Binder design against a cystatin domain-containing protein from Clupeoidei

Target sequence: MALWVTMLLTLLSVCQIAPGEGAVEEKKMGGWNPLDPESQQVQEVAKEAVDRFSMKANSPNYFRLVHVTSASAQVTNAIHYKIIATIGETKCSKSEHVDLKKCEMGKERKQCDFEVTYSLNSVKPQVKSRCR

Starting minibinder: DKFLKRILETFIINFLENLIFFIELIEKKEEEGEEDEEEEEMIRALIKQIRLDLENIFKVIEAIEKEQ

Modelled complex:
Amino acid sequence: MALWVTMLLTLLSVCQIAPGEGAVEEKKMGGWNPLDPESQQVQEVAKEAVDRFSMKANSPNYFRLVHVTSASAQVTNAIHYKIIATIGETKCSKSEHVDLKKCEMGKERKQCDFEVTYSLNSVKPQVKSRCR
Amino acid sequence: DKFLKRILETFIINFLENLIFFIELIEKKEEEGEEDEEEEEMIRALIKQIRLDLENIFKVIEAIEKEQ
Repeated sequence: MALWVTMLLTLLSVCQIAPGEGAVEEKKMGGWNPLDPESQQVQEVAKEAVDRFSMKANSPNYFRLVHVTSASAQVTNAIHYKIIATIGETKCSKSEHVDLKKCEMGKERKQCDFEVTYSLNSVKPQVKSRCR
Repeated sequence: DKFLKRILETFIINFLENLIFFIELIEKKEEEGEEDEEEEEMIRALIKQIRLDLENIFKVIEAIEKEQ
């Protein structure tokens, strides 16, 4: 036990793996912890959720992530994300081969609550969405 | 594969963050010498979470090995 703790502490000091030292007191064990909406982790999860919503939506056009308002995660035997984000309908049709990054944005915007779960029980994350 | 890698990275980070928090709690306890029932329950929950994080890490590593 103590040897493992010492090794982990050394690695953290060298690599600065835990830059949010001030957030330790805000952390809740087994509960939901806030995440930086602009972090790579959150941005990638949010984009996955939007892609899934986009494919299932009745719109003939793709949707794209516009802005993440807030994000949180809960770690159990799986990783659960709650993400509040604004998404927008693009002008690119799903019937076309397009680079989504190059698509012009339309005027339609939606506010979405995404629940994304990463688990070993599947080969891809499960996404639940509620958009207004 | 990005899926398993994301899961592994997240479990490892969570494990390390919980371990740092545990060490800080132990250092605070030694410095102040005070402990109440709520703090003891939090420490027990933290140890349980750390154990779960470690188990999750090993499960993901096993899954990665099977994919190879």

All structures and binding outcomes here were computed predictions rather than experimental measurements.

1. I7V/L46Y was strongly disfavored by the calculation. Binder Ile7, in helix 1, had packed against target Ile79 and Tyr118, and binder Leu46, in helix 2, against target Met29. One hydrophobic side chain shrank while the other grew, and no reliable binding mode emerged.

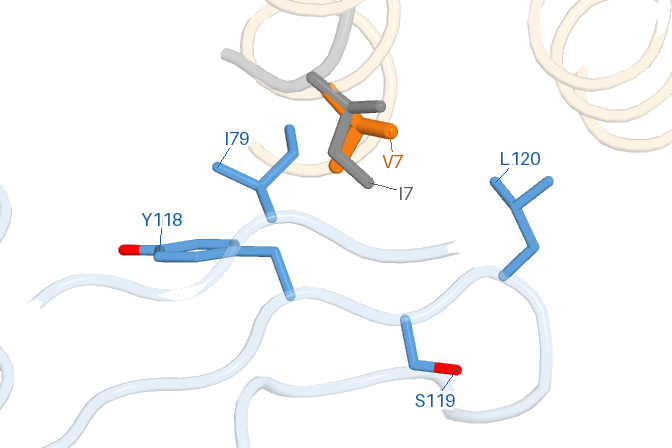
I7V is shown with target Ile79, Tyr118, Ser119 and Leu120, with the old side chain gray, the new one orange and target residues blue. The close-ups each come from a single predicted structure, whose polar contacts are dashed; the description keeps to bonds found in a majority of the models.

2. F3R/I7M/F21M/Q49Y was expected to enhance affinity and became the working design. Binder Arg3 kept part of phenylalanine's packing and added hydrogen bonds to the backbone of target Ser119, Ser122 and Val123, suiting a loop with available carbonyls. The binder's flexible Met7 reached beyond target Ile79 and Tyr118 to Ser119 and Leu120. Binder Met21 exchanged target Val24 and Met29 for Lys27, while binder Tyr49 traded a backbone hydrogen bond with target Val75 for packing on Met29 and Gly30. No single edit could be credited.

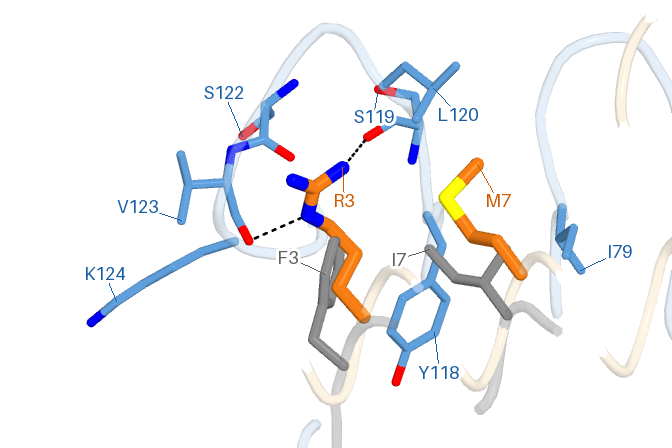
F3R and I7M are shown with target Ile79, Tyr118, Ser119, Leu120, Ser122 and Val123.

3. Predicted affinity was lower for N14S/M21Y. Binder Asn14 had hydrogen-bonded to target Lys27 and packed on Val75, whereas the shorter serine only grazed Val75. Binder Tyr21 also lost methionine's contact with Lys27, so loosening around this lysine plausibly explained the decline.

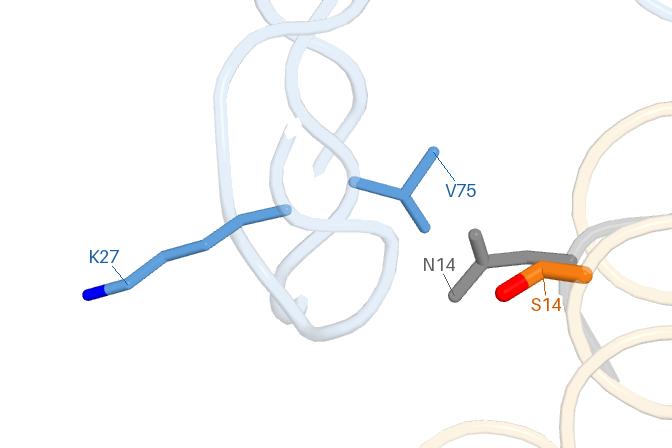
N14S is shown with target Lys27 and Val75.

4. R3F/R6L/L16P/M42A underperformed badly in silico. No dependable complex was obtained. The edits removed the side chains behind binder Arg3's hydrogen bonds, Arg6's salt bridge to target Glu44 and Met42's packing on target Met29. Binder Leu16 had no stable contact, but proline, lacking a backbone NH, may have disrupted helix 1.

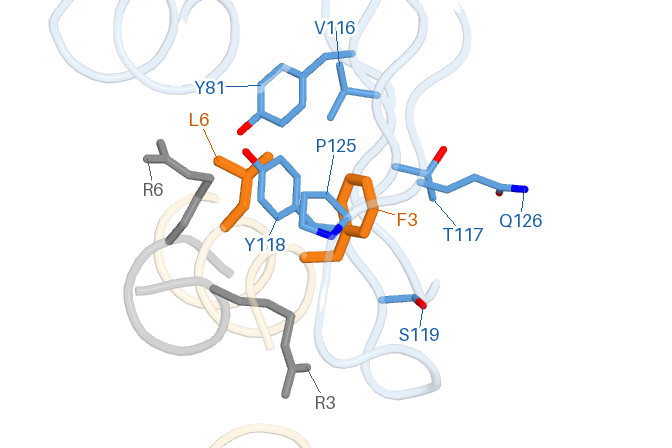
R3F and R6L, overlaid on the earlier pose, are shown with target Tyr81, Tyr118, Ser119 and Pro125.

5. The predicted effect of I13D/V60M was strongly negative. Binder Met60 packed on target Leu120 as valine had, and neither residue at binder position 13 made a lasting contact. The binder shifted, however, and its Arg3 lost target Ser122. The edited residues' contacts did not explain the drop.

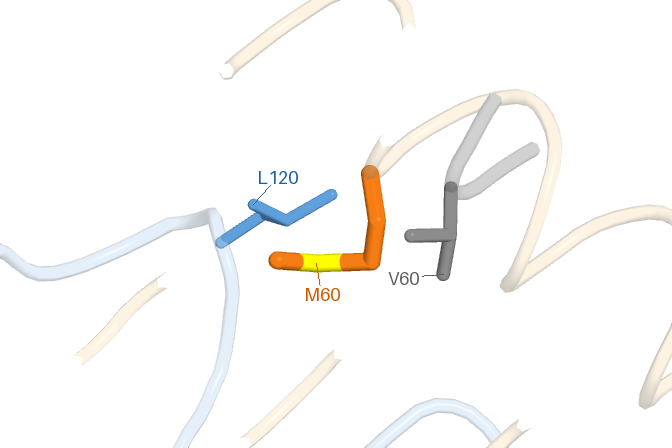
V60M is shown with target Leu120.

6. N18D/N56A was expected to reduce affinity sharply. Binder Asn18 had only brushed target Lys27 and Met29, but binder Asn56 had hydrogen-bonded to the backbone of target Thr76, which alanine's side chain cannot do. The mutant could not be placed reliably, and either the lost bond or the new charge could have been responsible.

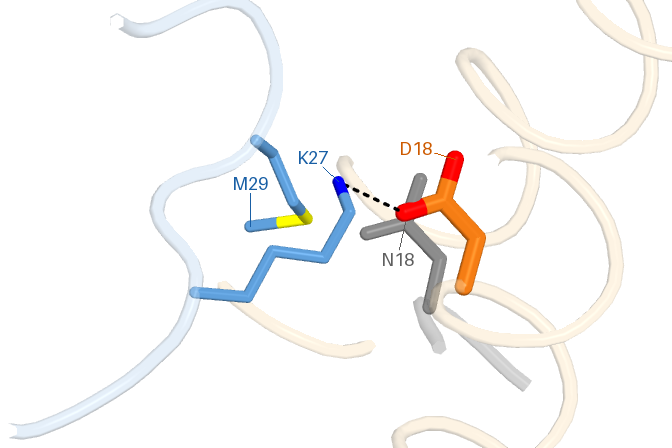
N18D is shown with target Lys27 and Met29.

7. M42R/V60T outperformed the working design in silico and replaced it. In binder helix 2, Arg42 gave up most of methionine's contact with target Met29, and Thr60, similar in shape to valine, stayed on target Leu120. Binder Leu52 regained a contact with target Thr76, while binder Arg3 and Arg6 lost some packing. These changes offered no clear reason for the gain.

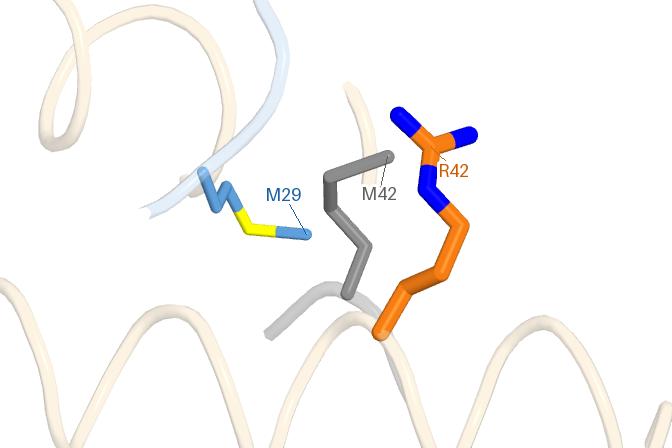
M42R is shown with target Met29.

8. For N14D/L16P, predicted affinity was far lower. No convincing pose was found. Aspartate at binder position 14 could in principle have paired with target Lys27, as asparagine had. Proline, however, replaced a binder leucine resting on target Leu12 and probably distorted helix 1, making it the likelier cause.

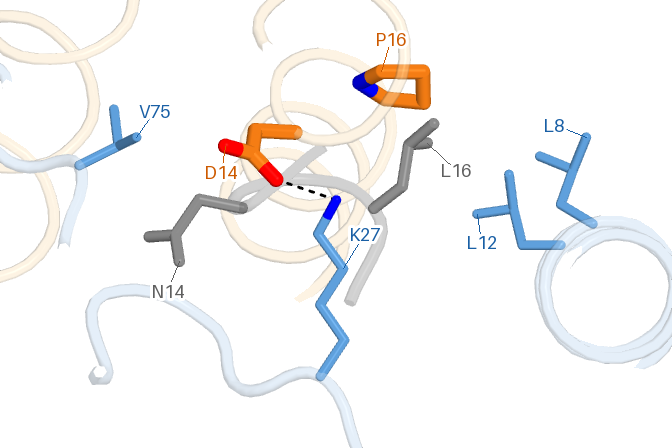
N14D and L16P are shown with target Leu8, Leu12, Lys27 and Val75.

9. The calculation heavily disfavored M7L/L46Y. Binder Leu7 kept all of methionine's partners, but binder Tyr46 lost leucine's contact with target Met29. The pose shifted, separating binder Arg3 from target Tyr118 and binder Phe11 from target Ile79. Both mutants containing L46Y had fared poorly, suggesting that an aromatic ring fitted badly there.

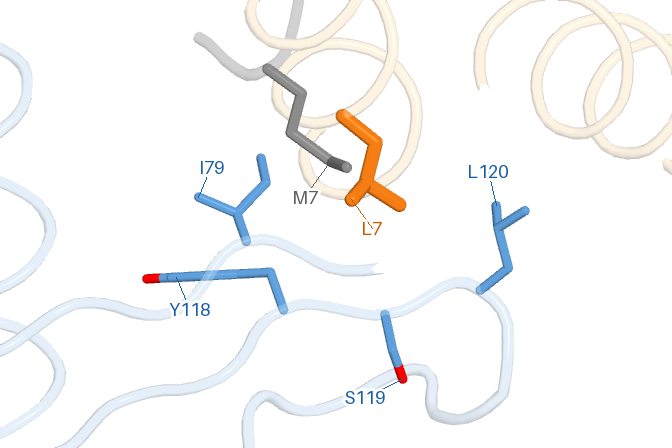
M7L is shown with target Ile79, Tyr118, Ser119 and Leu120.

10. A45T/L46A had a positive predicted effect and was carried forward. Both binder positions still packed on target Met29, and binder Asn18 now joined them. Moving bulk from position 46 to 45 may have let the methionine settle between the binder's helices.

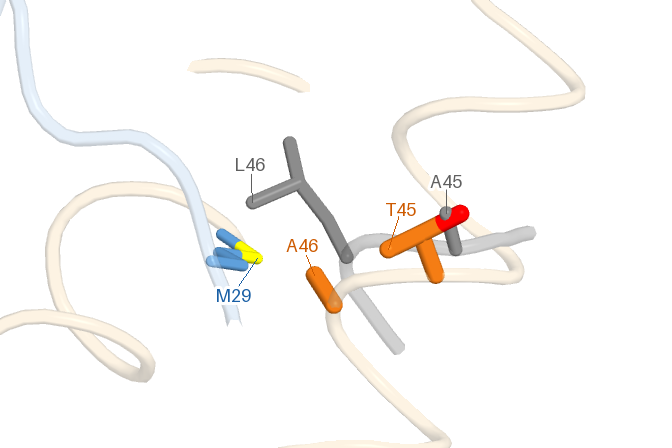
A45T and L46A are shown with target Met29.

11. N14I/A46W was expected to reduce affinity greatly. The complex could not be modelled with confidence. Isoleucine at binder position 14 could not preserve the hydrogen bond to target Lys27, and tryptophan put a large ring where binder Ala46 had met target Met29. Crowding was plausible, though the edits were not separated.

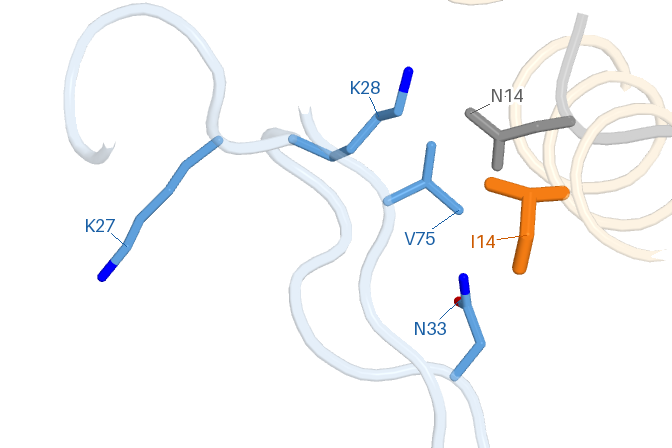
N14I is shown with target Lys27, Lys28, Asn33 and Val75.

12. M7P/M21F/E27Q/A63V underperformed by a wide margin in silico. Binder Pro7 retained only target Tyr118 from methionine's broad patch, and nearby Arg3 lost its hydrogen bonds to target Ser119 and Val123, consistent with a disturbed helix. Binder Phe21 kept target Met29 but lost Lys27. Binder Gln27 lost glutamate's hold on target Ala2, and binder Val63 lost a marginal contact with target Leu120.

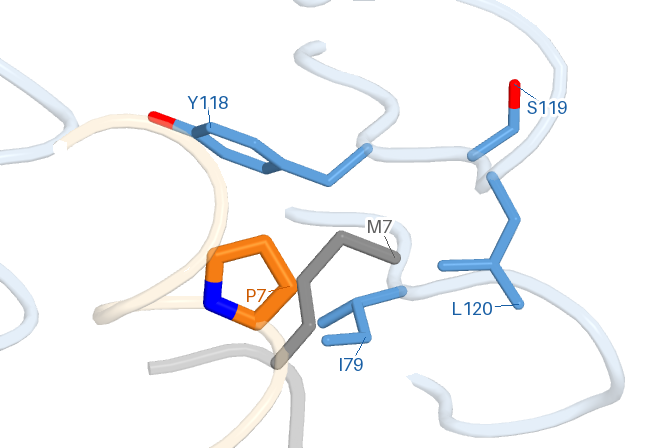
M7P is shown with target Ile79, Tyr118, Ser119 and Leu120.

13. Predicted affinity fell steeply with F11L/I13T. No trustworthy pose remained. Binder Phe11 had covered target Val75 and Ile79, a hydrophobic surface that leucine might fill less well. Binder Ile13 had only skimmed target Ile17, but both mutants making it polar did poorly, so it too may have mattered.

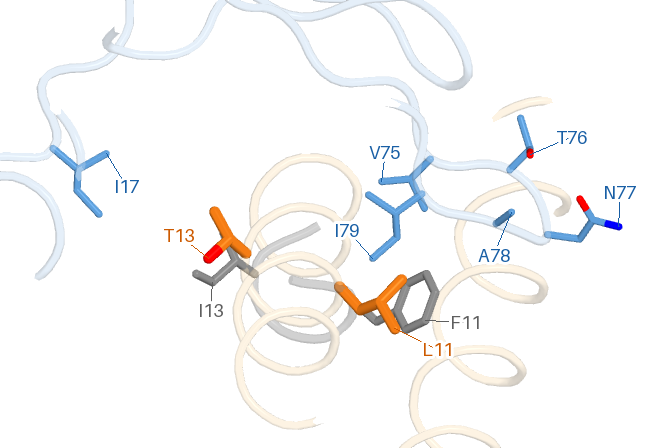
F11L and I13T are shown with target Ile17, Val75, Ala78 and Ile79.

14. R6K/T10V/N14D/L52I was favored by the calculation and became the working design. Binder Asp14 turned the hydrogen bond with target Lys27 into a salt bridge, supporting the inference that proline had spoiled mutant 8. Binder Lys6 preserved the salt bridge to target Glu44, and binder Val10 offered target Ile79 a wholly nonpolar neighbor in place of threonine. Binder Ile52 eased away from target Thr76, while binder Glu17, Ile20 and Met21 gained packing on target Val24. The gain belonged to the combination.

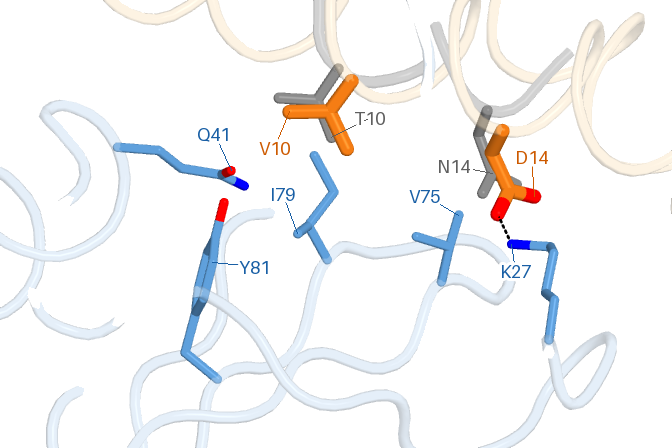
T10V and N14D are shown with target Lys27, Gln41, Val75, Ile79 and Tyr81.

15. R3Q/I12V/N18S/E24D had a large negative predicted effect. Its binding mode was unresolved. Every edit shortened a binder side chain: Ile12 and Glu24 had made little or no target contact, Asn18 had packed on target Met29, and Arg3 had bonded to the target's Ser119 loop. Losing arginine's reach and multiple donors was a likely contributor.

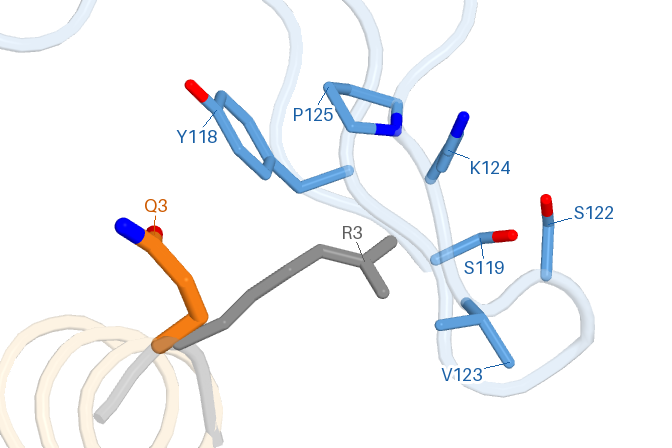
R3Q, overlaid on the earlier pose, is shown with target Tyr118, Ser119, Ser122 and Val123.

16. E9R/I13F/E17R/I20L was strongly disfavored in silico. It yielded no credible complex. Binder Glu17 had formed a salt bridge with target Lys27, which arginine would be expected to repel. Leucine also reshaped the side chain at binder position 20, which had rested on target Leu9 and Val24, while binder Glu9 and Ile13 had been peripheral. Charge reversal beside the lysine was the most obvious suspect.

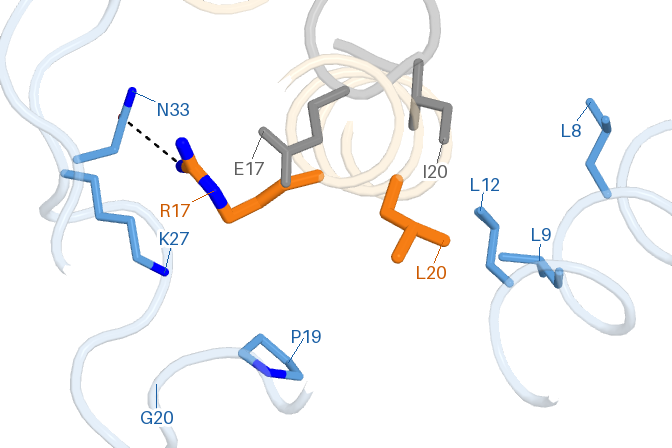
E17R and I20L are shown with target Leu9, Leu12, Pro19 and Lys27.

Mutant 14 was the best design, with a confidently modelled interface and much higher predicted affinity than the start. It carried F3R/R6K/I7M/T10V/N14D/F21M/M42R/A45T/L46A/Q49Y/L52I/V60T.

Final sequence: DKRLKKMLEVFIIDFLENLIMFIELIEKKEEEGEEDEEEEERIRTAIKYIRIDLENIFKTIEAIEKEQ

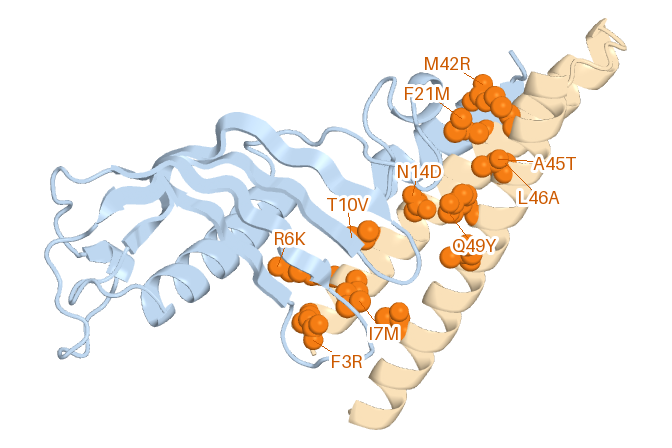
The final complex is shown with the target pale blue, the binder pale orange and side chains changed from the start as orange spheres.

The predictions favored a binder whose first helix carried most of the interface. They preferred arginine at binder position 3 for the backbone of target Ser119, Ser122 and Val123, and a cation at 6 for target Glu44. Hydrophobic binder Met7, Val10 and Phe11 covered the target patch formed by Val75, Ile79, Tyr118 and Leu120. Acidic residues at binder positions 14 and 17 paired with target Lys27, while binder Leu16, Ile20 and Met21 packed against target Leu12, Leu9 and Val24.

On helix 2, the predictions favored compact binder Thr45 and Ala46, with Tyr49, around target Met29, plus binder Asn56 for the backbone of target Thr76 and binder Thr60 against target Leu120. They disfavored mutants with proline in helix 1, an aromatic ring at 46, a polar residue at 13, positive charge at 17, or the loss of Arg3, Phe11 or Asn56. Because every mutant combined edits, these position-level preferences remained inferences.